The target was a PRC-barrel domain-containing protein from Ermolyevavirinae: MNKFKCVASSIRPDRNGNAFTLESIKKFENLEKPILVNYDQSRVVGRVTDAEVVDGKLIVSGELVVDITDLFVAPSFRSIDAYVEPDSDTLVHTNIEVMSYGLTTSHSDYEATPVEFLKED

The starting antibody Fv, numbered sequentially along each chain, was: VH: EVQLVQSGAEVKKPGESLKISCKGSGYTFEDYNIGWVRQMPGKGLEWMGMIDPEDSKIYYSEKFKVQVTISADKSISTAYLQWSSLKASDTAMYYCARLTSGNPQAILYWGQGTLVTVSS VL: DIVMTQTPLSLSVTPGQPASISCRSSQSLIDSDGQNSLHWYLQKPGQSPQLLIYEDVTRLSGVPDRFSGSGSGTDFTLKISRVEAEDVGVYYCMQHQDYLRTFGQGTKVEIK

Here is the predicted structure of the unmutated complex.
């Protein structure tokens, strides 16, 4: 298993016009969740073992079975409630259910960073 | 503050041409796609197509591709739907709709509708 | 084209009773982000349509919590836990998986 760290998401509106409130993105904190390919529960490729929100950014670390660079770990959630920002049409998610994470080549969040593999202890 | 104001109701005869308008205000017009939706009397909603006003790319529903022309003039923040030769079957309510900027796109803002009546 | 099939086409509901509207697509509506490319709209009598439910399940601000969306892939349901007089109108599902949109036929909800 390859240890990694990255920024998975943030409260900044993403390129698809979606945003989290600080309260909603904090629902990812302290949850361990699988990392999936194509959001397929049978295709587990790792786990997020630590998640923390710092300065509006969701910072995750964990383990992956792959060591391929230029990949992103993106959150998967179910949005229950949202409102539309009147000036920007941003859909702001206020109530979410945390599902899992996805390993992806695409990144909708402007603050997301590629996985950084860490040296083993 | 976002508004879509459509041109007024039209009463026409078969064979006449028609161009109806949809003026957007309260936002940057060229940043958002504008769609058109038909609702025939007593019937449901039908998607006709949309235009990206920034580059004038048009995405027609196959059913409407040869029946209407969708266009826009971003200098006056206005989208258009037009017929070269109206038929009685074109009698309907026509809505313009502004899609959100994101992906996936939704329709948050609708025009008030333009009733087009085509009769002999 | 993606065909959207709504059932029933008409509902007559006693006030305070639940209502359930079904929408089925001819193909999966799961997009590249794992979200369902489906919205629900309500057209009240004499009005333009309005967005009710975004992406299958997300209720917009101002929509009462008696409305809920559910389902995934090809089968979707809109539920009203207790129908009120203001809920009268025609409900449409709409797929938006590509540049082509398709509405369901609509479900007319009336009060008995």
């Amino acid at each position: 298993m390859n240890k990694f760290k990255c920024v998975a998401s943030s409260i900044r509106p993403d390129r698809n016009g979606n945003a989290f409130t600080l309260e909603s993105i904090k629902k990812f904190e302290n949850l361990e969740k699988p990392i999936l390919v194509n959001y397929d529960q049978s295709r587990v490729v790792g786990r997020v073992t630590d998640a923390e929100v710092v300065d509006g950014k969701l910072i995750v670390s964990g383990e992956l079975v792959v060591d391929i660079t230029d990949l992103f770990v993106a959150p998967s959630f179910r949005s229950i409630d949202a409102y539309v920002e009147p000036d920007s049409d941003t859909l702001v998610h206020t109530n979410i259910e945390v599902m899992s994470y996805g390993l992806t080549t695409s990144h909708s969040d402007y603050e997301a960073t590629p996985v950084e593999f860490l040296k083993e202890d | 503050e976002v508004q879509l104001v459509q041109s007024g109701a039209e009463v026409k005869k078969p064979g006449e041409s028609l161009k109806i308008s949809c003026k957007g205000s309260g936002y940057t017009f060229e940043d958002y796609n504008i769609g058109w939706v038909r609702q025939m009397p007593g019937k449901g909603l039908e998607w006709m197509g949309m235009i990206d006003p920034e580059d004038s790319k048009i995405y027609y529903s196959e059913k409407f591709k040869v029946q209407v022309t969708i266009s826009a003039d971003k200098s006056i923040s206005t989208a258009y739907l037009q017929w070269s030769s109206l038929k009685a079957s074109d009698t309907a309510m026509y809505y313009c709709a502004r899609l959100t900027s994101g992906n996936p796109q939704a329709i948050l803002y609708w025009g008030q509708g333009t009733l087009v009546t085509v009769s002999s | 084209d993606i065909v959207m099939t709504q059932t029933p086409l008409s509902l007559s509901v006693t006030p305070g009773q639940p209502a359930s509207i079904s929408c089925r697509s001819s193909q999966s509506l799961i997009d590249s982000d794992g979200q369902n490319s489906l919205h629900w709209y309500l057209q009240k009598p004499g009005q333009s349509p309005q967005l009710l439910i975004y992406e299958d399940v997300t209720r917009l601000s101002g929509v009462p919590d008696r409305f809920s969306g559910s389902g995934s892939g090809t089968d979707f349901t809109l539920k009203i836990s207790r129908v009120e007089a203001e809920d009268v109108g025609v409900y449409y599902c709409m797929q938006h998986q590509d540049y082509l949109r398709t509405f369901g036929q609509g479900t007319k909800v009336e009060i008995k």

The structures and binding effects described here are a model's predictions, plausible but never measured.

The first candidate carried heavy-chain R98H/G102S, both in CDR-H3. The starting Fv could not be placed reliably on the target, so neither old residue had identifiable partners. The pair was predicted to destabilize the complex, and the start remained the baseline. The new pose was also uncertain, leaving no way to blame either the lost charge or the lost glycine flexibility.

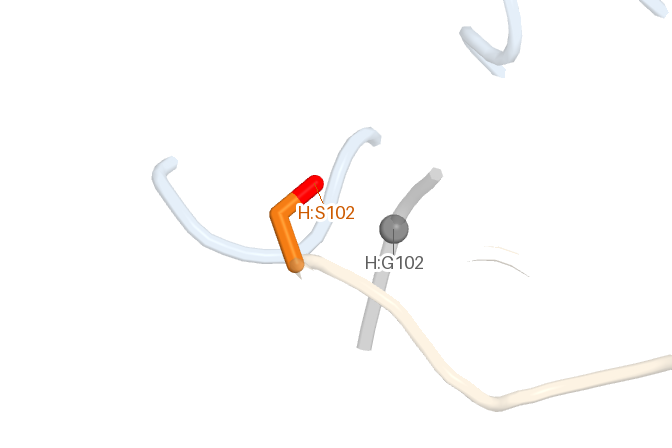
Heavy-chain G102S is shown with the old binder laid onto the new pose, the old side chain gray and the new one orange; target residues, blue in close-ups, are too distant to draw here. These views use one predicted model apiece and draw its polar contacts as dashes; the text counts only contacts that most of the models share.

Light-chain S61F replaced a small polar CDR-L2 residue, its contacts unknown, with an aromatic ring. The complex was predicted to be less stable, and no dependable pose emerged to explain why.

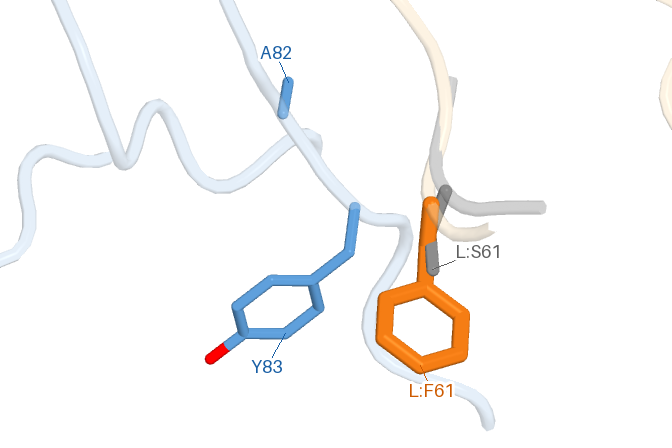
Light-chain S61F is shown with target Ala82 and Tyr83.

In the same loop, light-chain T58M exchanged a short, branched threonine, likewise unplaced, for a flexible, nonpolar methionine. This swap was predicted to destabilize the complex, whose geometry stayed unresolved.

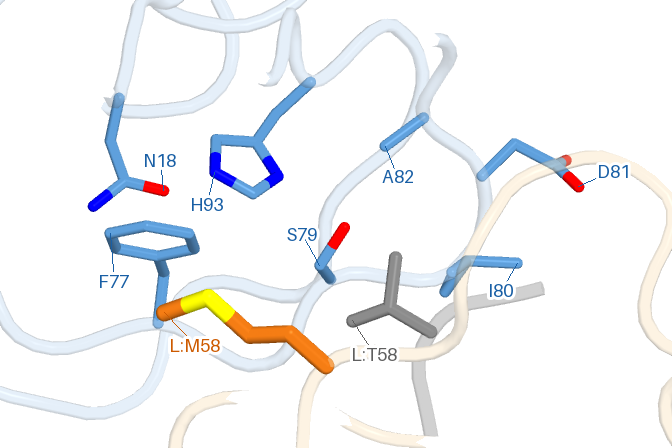
Light-chain T58M is shown among target residues including Ser79, Ile80, Asp81 and Ala82.

Light-chain T58R put a long, positively charged side chain at that position. Destabilization was again predicted. With both methionine and arginine disfavored, the site may prefer something compact, though there were no trustworthy contacts to confirm it.

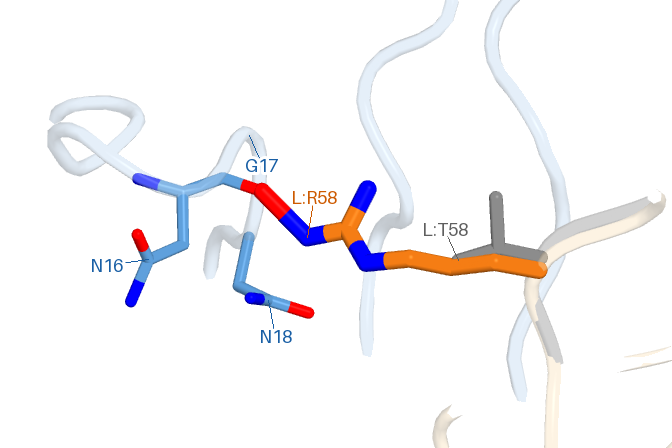
Light-chain T58R is shown with target Asn16, Gly17 and Asn18, the old binder laid onto the new pose.

Heavy-chain Y109H traded the tyrosine at the end of CDR-H3, which had no assignable partner, for a smaller ring. Predicted stability was essentially unchanged and the pose still doubtful, so the baseline was kept.

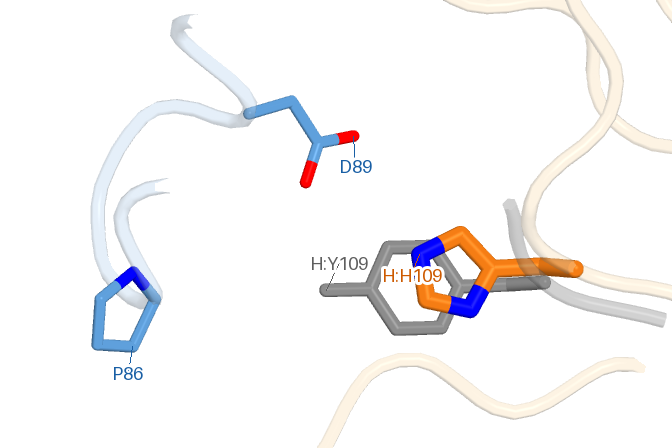
Heavy-chain Y109H is shown with target Pro86 and Asp89.

The next candidate combined heavy-chain T100S/light-chain D33S, removing a methyl group from CDR-H3 and a negative charge from CDR-L1. Together they were predicted neither to stabilize nor to destabilize the complex. Contacts could not be read before or after, and neither swap was retained.

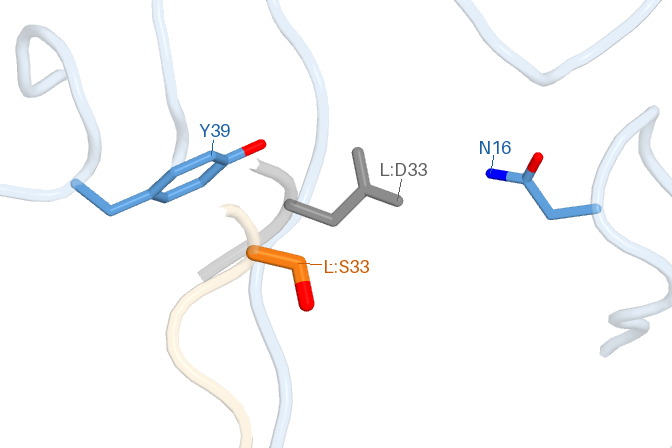
Light-chain D33S is shown with target Asn16 and Tyr39.

Light-chain R59F replaced a charged CDR-L2 side chain with a hydrophobic ring. The prediction was a less stable complex. The charge may have mattered, but neither version had a pose firm enough to show that.

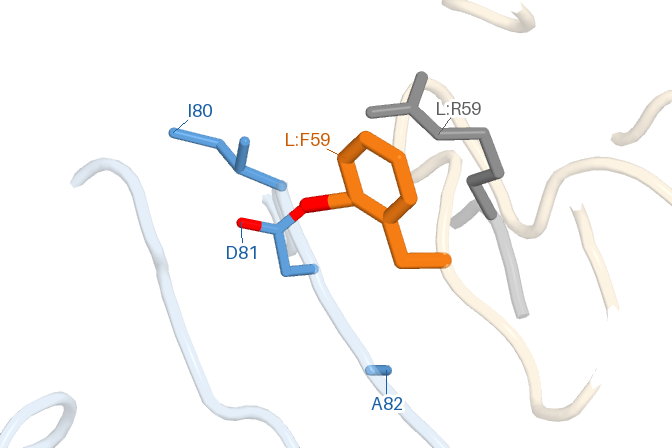
Light-chain R59F is shown with target Ile80, Asp81 and Ala82.

Light-chain Q35W/T58L made two polar residues with undefined contacts, in CDR-L1 and CDR-L2, larger and greasier. The pair was predicted to destabilize the complex, again without a settled pose. That agreed with the other swaps at position 58, although the tryptophan could equally have been responsible.

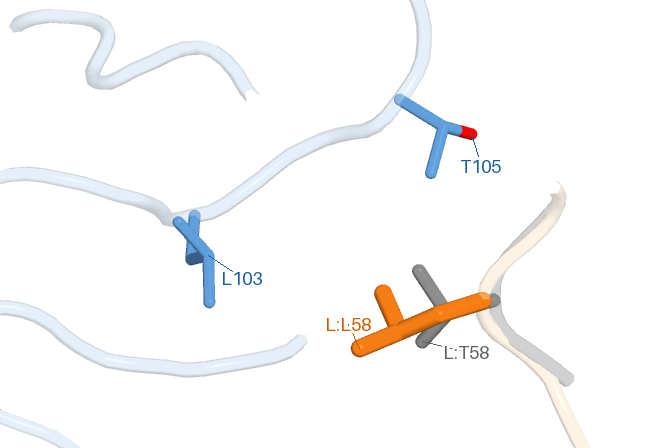
Light-chain T58L is shown with target Leu103 and Thr105, the old binder laid onto the new pose.

Light-chain V57T exchanged one methyl group of a CDR-L2 valine, whose surroundings were uncertain, for a hydroxyl. This was predicted to stabilize the complex greatly, and the candidate became the baseline. The Fv now took a well-defined pose, with light-chain Thr57 resting against target Arg78 and hydrogen bonding to the backbone of target Ser79. Threonine has nearly the shape of valine, so the hydroxyl was the likely cause: it can satisfy a backbone polar group on the target's strand, as a methyl cannot.

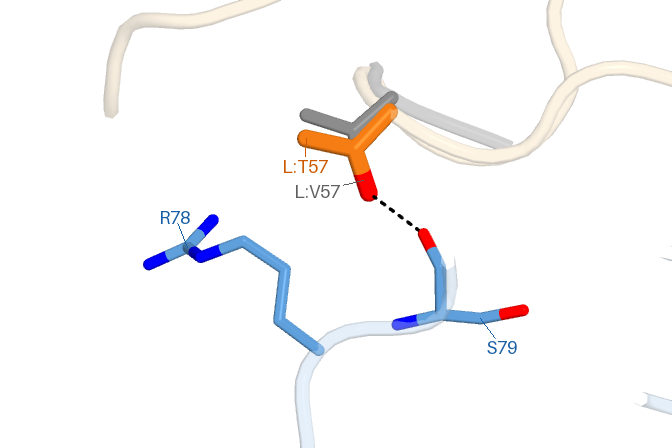
Light-chain V57T is shown with target Arg78 and Ser79.

On that baseline, heavy-chain N103H altered a CDR-H3 asparagine whose backbone hydrogen bonded to the backbone of target Asn16. The complex was predicted to be about as stable as before, and the asparagine stayed. Histidine kept the bond and also leaned against Asn16. A main-chain bond needs no particular side chain, which probably explained the tolerance.

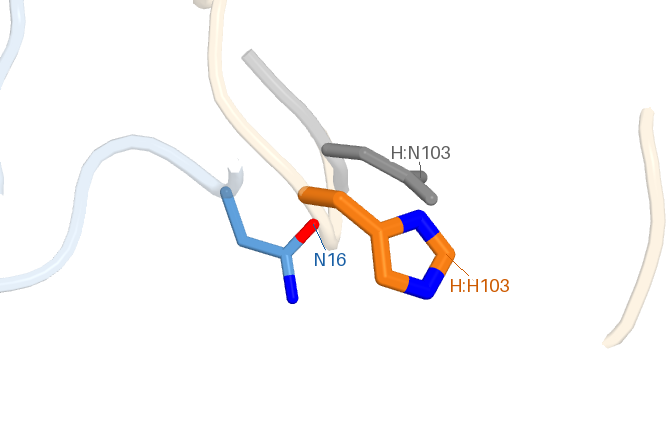
Heavy-chain N103H is shown with target Asn16.

Heavy-chain L108N put an amide in place of a CDR-H3 leucine that lay against target Val84 and Asp89. The swap was predicted to destabilize the complex. Asparagine lost Val84 and only grazed Asp89. Elsewhere, the backbone of heavy-chain Ser101 gained a hydrogen bond to Asp89, and light-chain Leu60 settled against target Ala82, but these apparently could not replace the hydrophobic contact between leucine and valine.

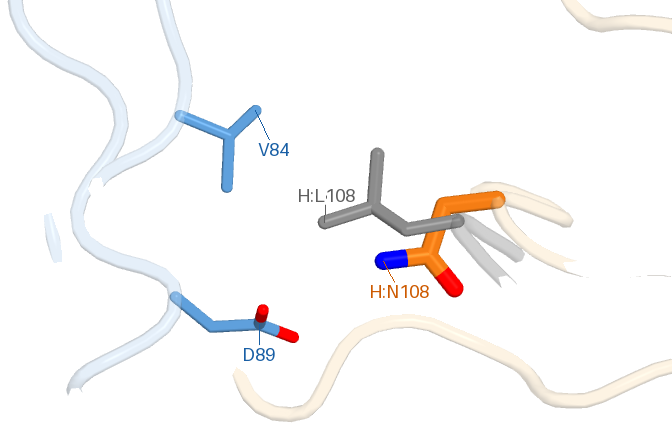
Heavy-chain L108N is shown with target Val84 and Asp89.

In CDR-H1, heavy-chain Y32R replaced a tyrosine that just brushed target Asp89. A more stable complex was predicted, and the swap joined the baseline. Arginine formed a salt bridge with Asp89 and a hydrogen bond to the backbone of target Asp87, while the backbone of heavy-chain Ser101 gained a bond to Asp89. A long, positive hydrogen-bond donor seemed a better match for this acidic stretch than a neutral ring.

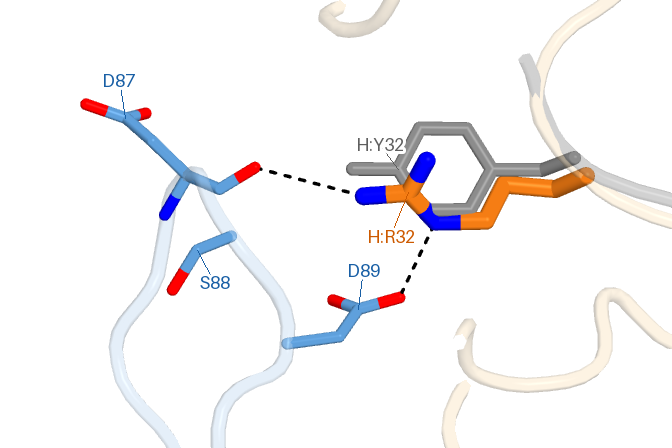
Heavy-chain Y32R is shown with target Asp87, Ser88 and Asp89.

Heavy-chain P104Y/light-chain Y54L changed a CDR-H3 proline with no persistent target contact and a framework tyrosine that sat against target Leu91. The combination was predicted to stabilize the complex, and both swaps were carried forward. Heavy-chain Tyr104 hydrogen bonded to the backbone of target Asp89 and packed against Leu91, which light-chain Leu54 also touched. Heavy-chain Asn103 and light-chain Asp33 each gained a hydrogen bond to target Asn16. The smaller leucine may have made room for the incoming tyrosine, but their contributions could not be separated.

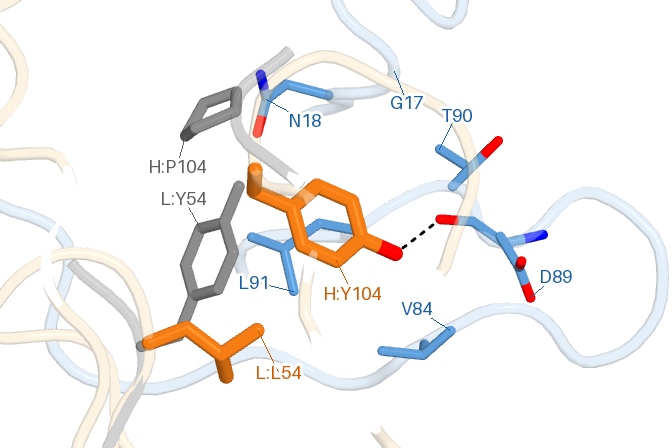
Heavy-chain P104Y/light-chain Y54L is shown with target residues including Val84, Asp89, Thr90 and Leu91.

Heavy-chain T100H/Y104V then replaced a threonine touching target Asp89, along with the tyrosine that engaged the Asp89 backbone and Leu91. These swaps were predicted to destabilize the complex. His100 contacted both target residues and made its own bond to the Asp89 backbone, while Val104 kept only Leu91. However, heavy-chain Ser101 lost its bond to the backbone of target Ser88, and heavy-chain Asn103 lost its bonds to target Asn16. The loop had probably shifted, giving up more than it gained.

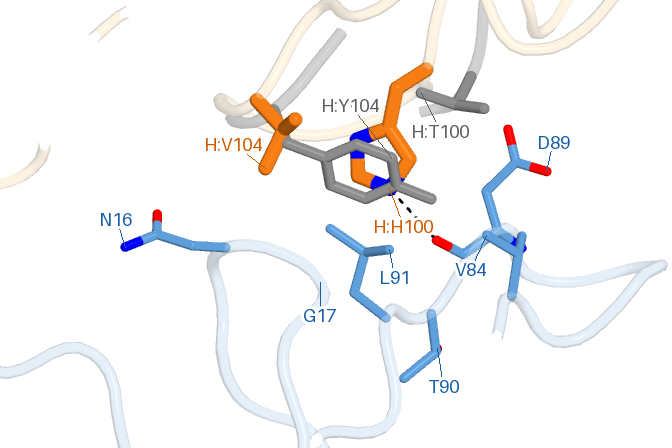
Heavy-chain T100H/Y104V is shown with target residues including Asn16, Asp89 and Leu91.

Heavy-chain R32F/N103F put phenylalanine in place of the arginine bonded to target Asp87 and Asp89 and the asparagine bonded to target Asn16. Predicted stability fell, and the baseline stood. Phe32 merely rested on Asp89, while Phe103 kept the main-chain bond and packing with Asn16 but lost the additional hydrogen bond. Either loss could have mattered, since a phenyl ring supplies neither charge nor a polar group.

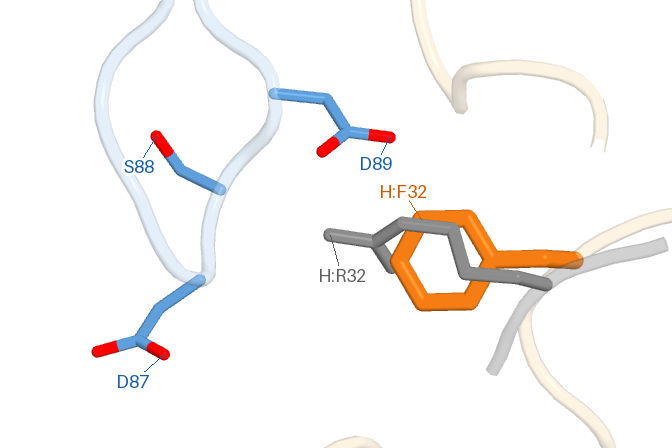
Heavy-chain R32F is shown with target Asp87, Ser88 and Asp89.

Light-chain R59M/L60D changed neighbors in CDR-L2. Arg59 had paired its backbone with those of target Ile80 and Ala82 and formed a salt bridge with Asp81, whereas Leu60 only skimmed target Ala82 and Val84. This candidate was predicted to destabilize the complex severely. Met59 now lay against target Tyr83, and Asp60 took over the backbone pairing with Ala82, packed against it and bonded to target Thr94, but sat close to the negative Asp81. Light-chain Thr57 moved from target Arg78 to Asp81 and Ala82, light-chain Thr58 let go of target Ser79, and light-chain Asp56 picked up a salt bridge with Arg78. The loop appeared to have slid along the strand, and trading charge attraction for repulsion probably added to the cost.

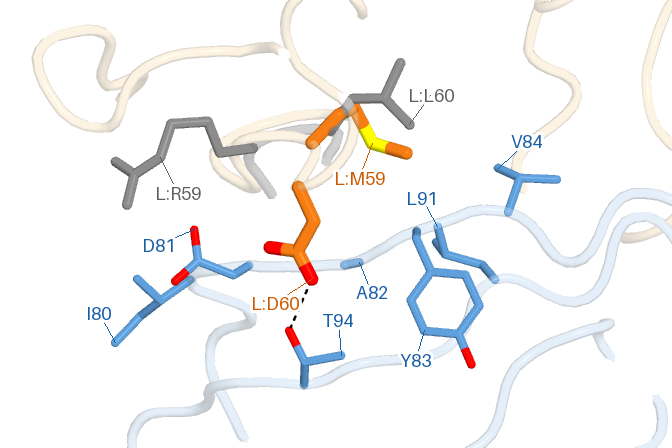
Light-chain R59M/L60D is shown with target residues including Ile80, Asp81, Ala82, Tyr83 and Thr94.

The best design therefore combined heavy-chain Y32R/P104Y with light-chain Y54L/V57T, and was predicted to form a far more stable complex than the start, with a well-defined interface. Its sequence was: VH: EVQLVQSGAEVKKPGESLKISCKGSGYTFEDRNIGWVRQMPGKGLEWMGMIDPEDSKIYYSEKFKVQVTISADKSISTAYLQWSSLKASDTAMYYCARLTSGNYQAILYWGQGTLVTVSS VL: DIVMTQTPLSLSVTPGQPASISCRSSQSLIDSDGQNSLHWYLQKPGQSPQLLILEDTTRLSGVPDRFSGSGSGTDFTLKISRVEAEDVGVYYCMQHQDYLRTFGQGTKVEIK

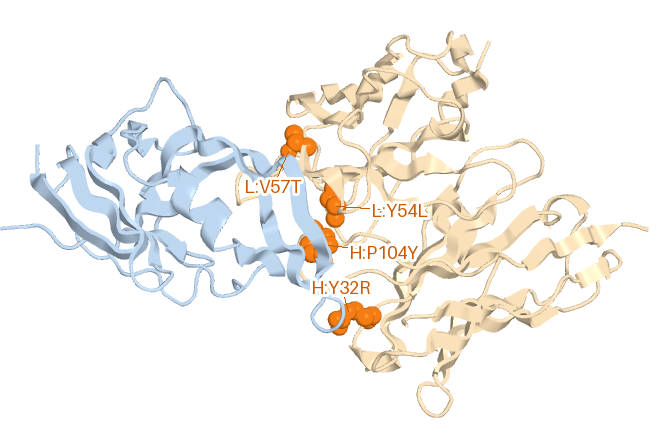
The whole final complex is shown with the target pale blue, the binder pale orange and the side chains that differ from the start as orange spheres.

The predictions favored a binder that laid CDR-L2 along the target strand from Arg78 to Tyr83. That meant a small hydroxyl-bearing residue at light-chain position 57 for the Ser79 backbone, a compact threonine at 58 also bonding to Ser79, and arginine at 59 opposite Asp81, with the backbones of light-chain Arg59 and Ser61 pairing with the strand.

At the target's acidic Asp87 to Asp89 stretch, they favored positive charge from heavy-chain Arg32 and Arg98, hydrogen bonds from heavy-chain Ser101 and Tyr104, and compact packing from heavy-chain Thr100. Target Val84 was best met by the hydrophobic heavy-chain Leu108, and target Leu91 by heavy-chain Tyr104 together with light-chain Leu54. The polar heavy-chain Asn103 and light-chain Asp33 held target Asn16.

The changes to avoid, on these predictions, were bulk at light-chain 58 or 61, loss of light-chain Arg59, and a polar residue at heavy-chain 108. Paired swaps also argued against placing an acid beside target Asp81, replacing polar contacts with phenyl rings, or gaining a local contact in CDR-H3 at the expense of the loop's other hydrogen bonds.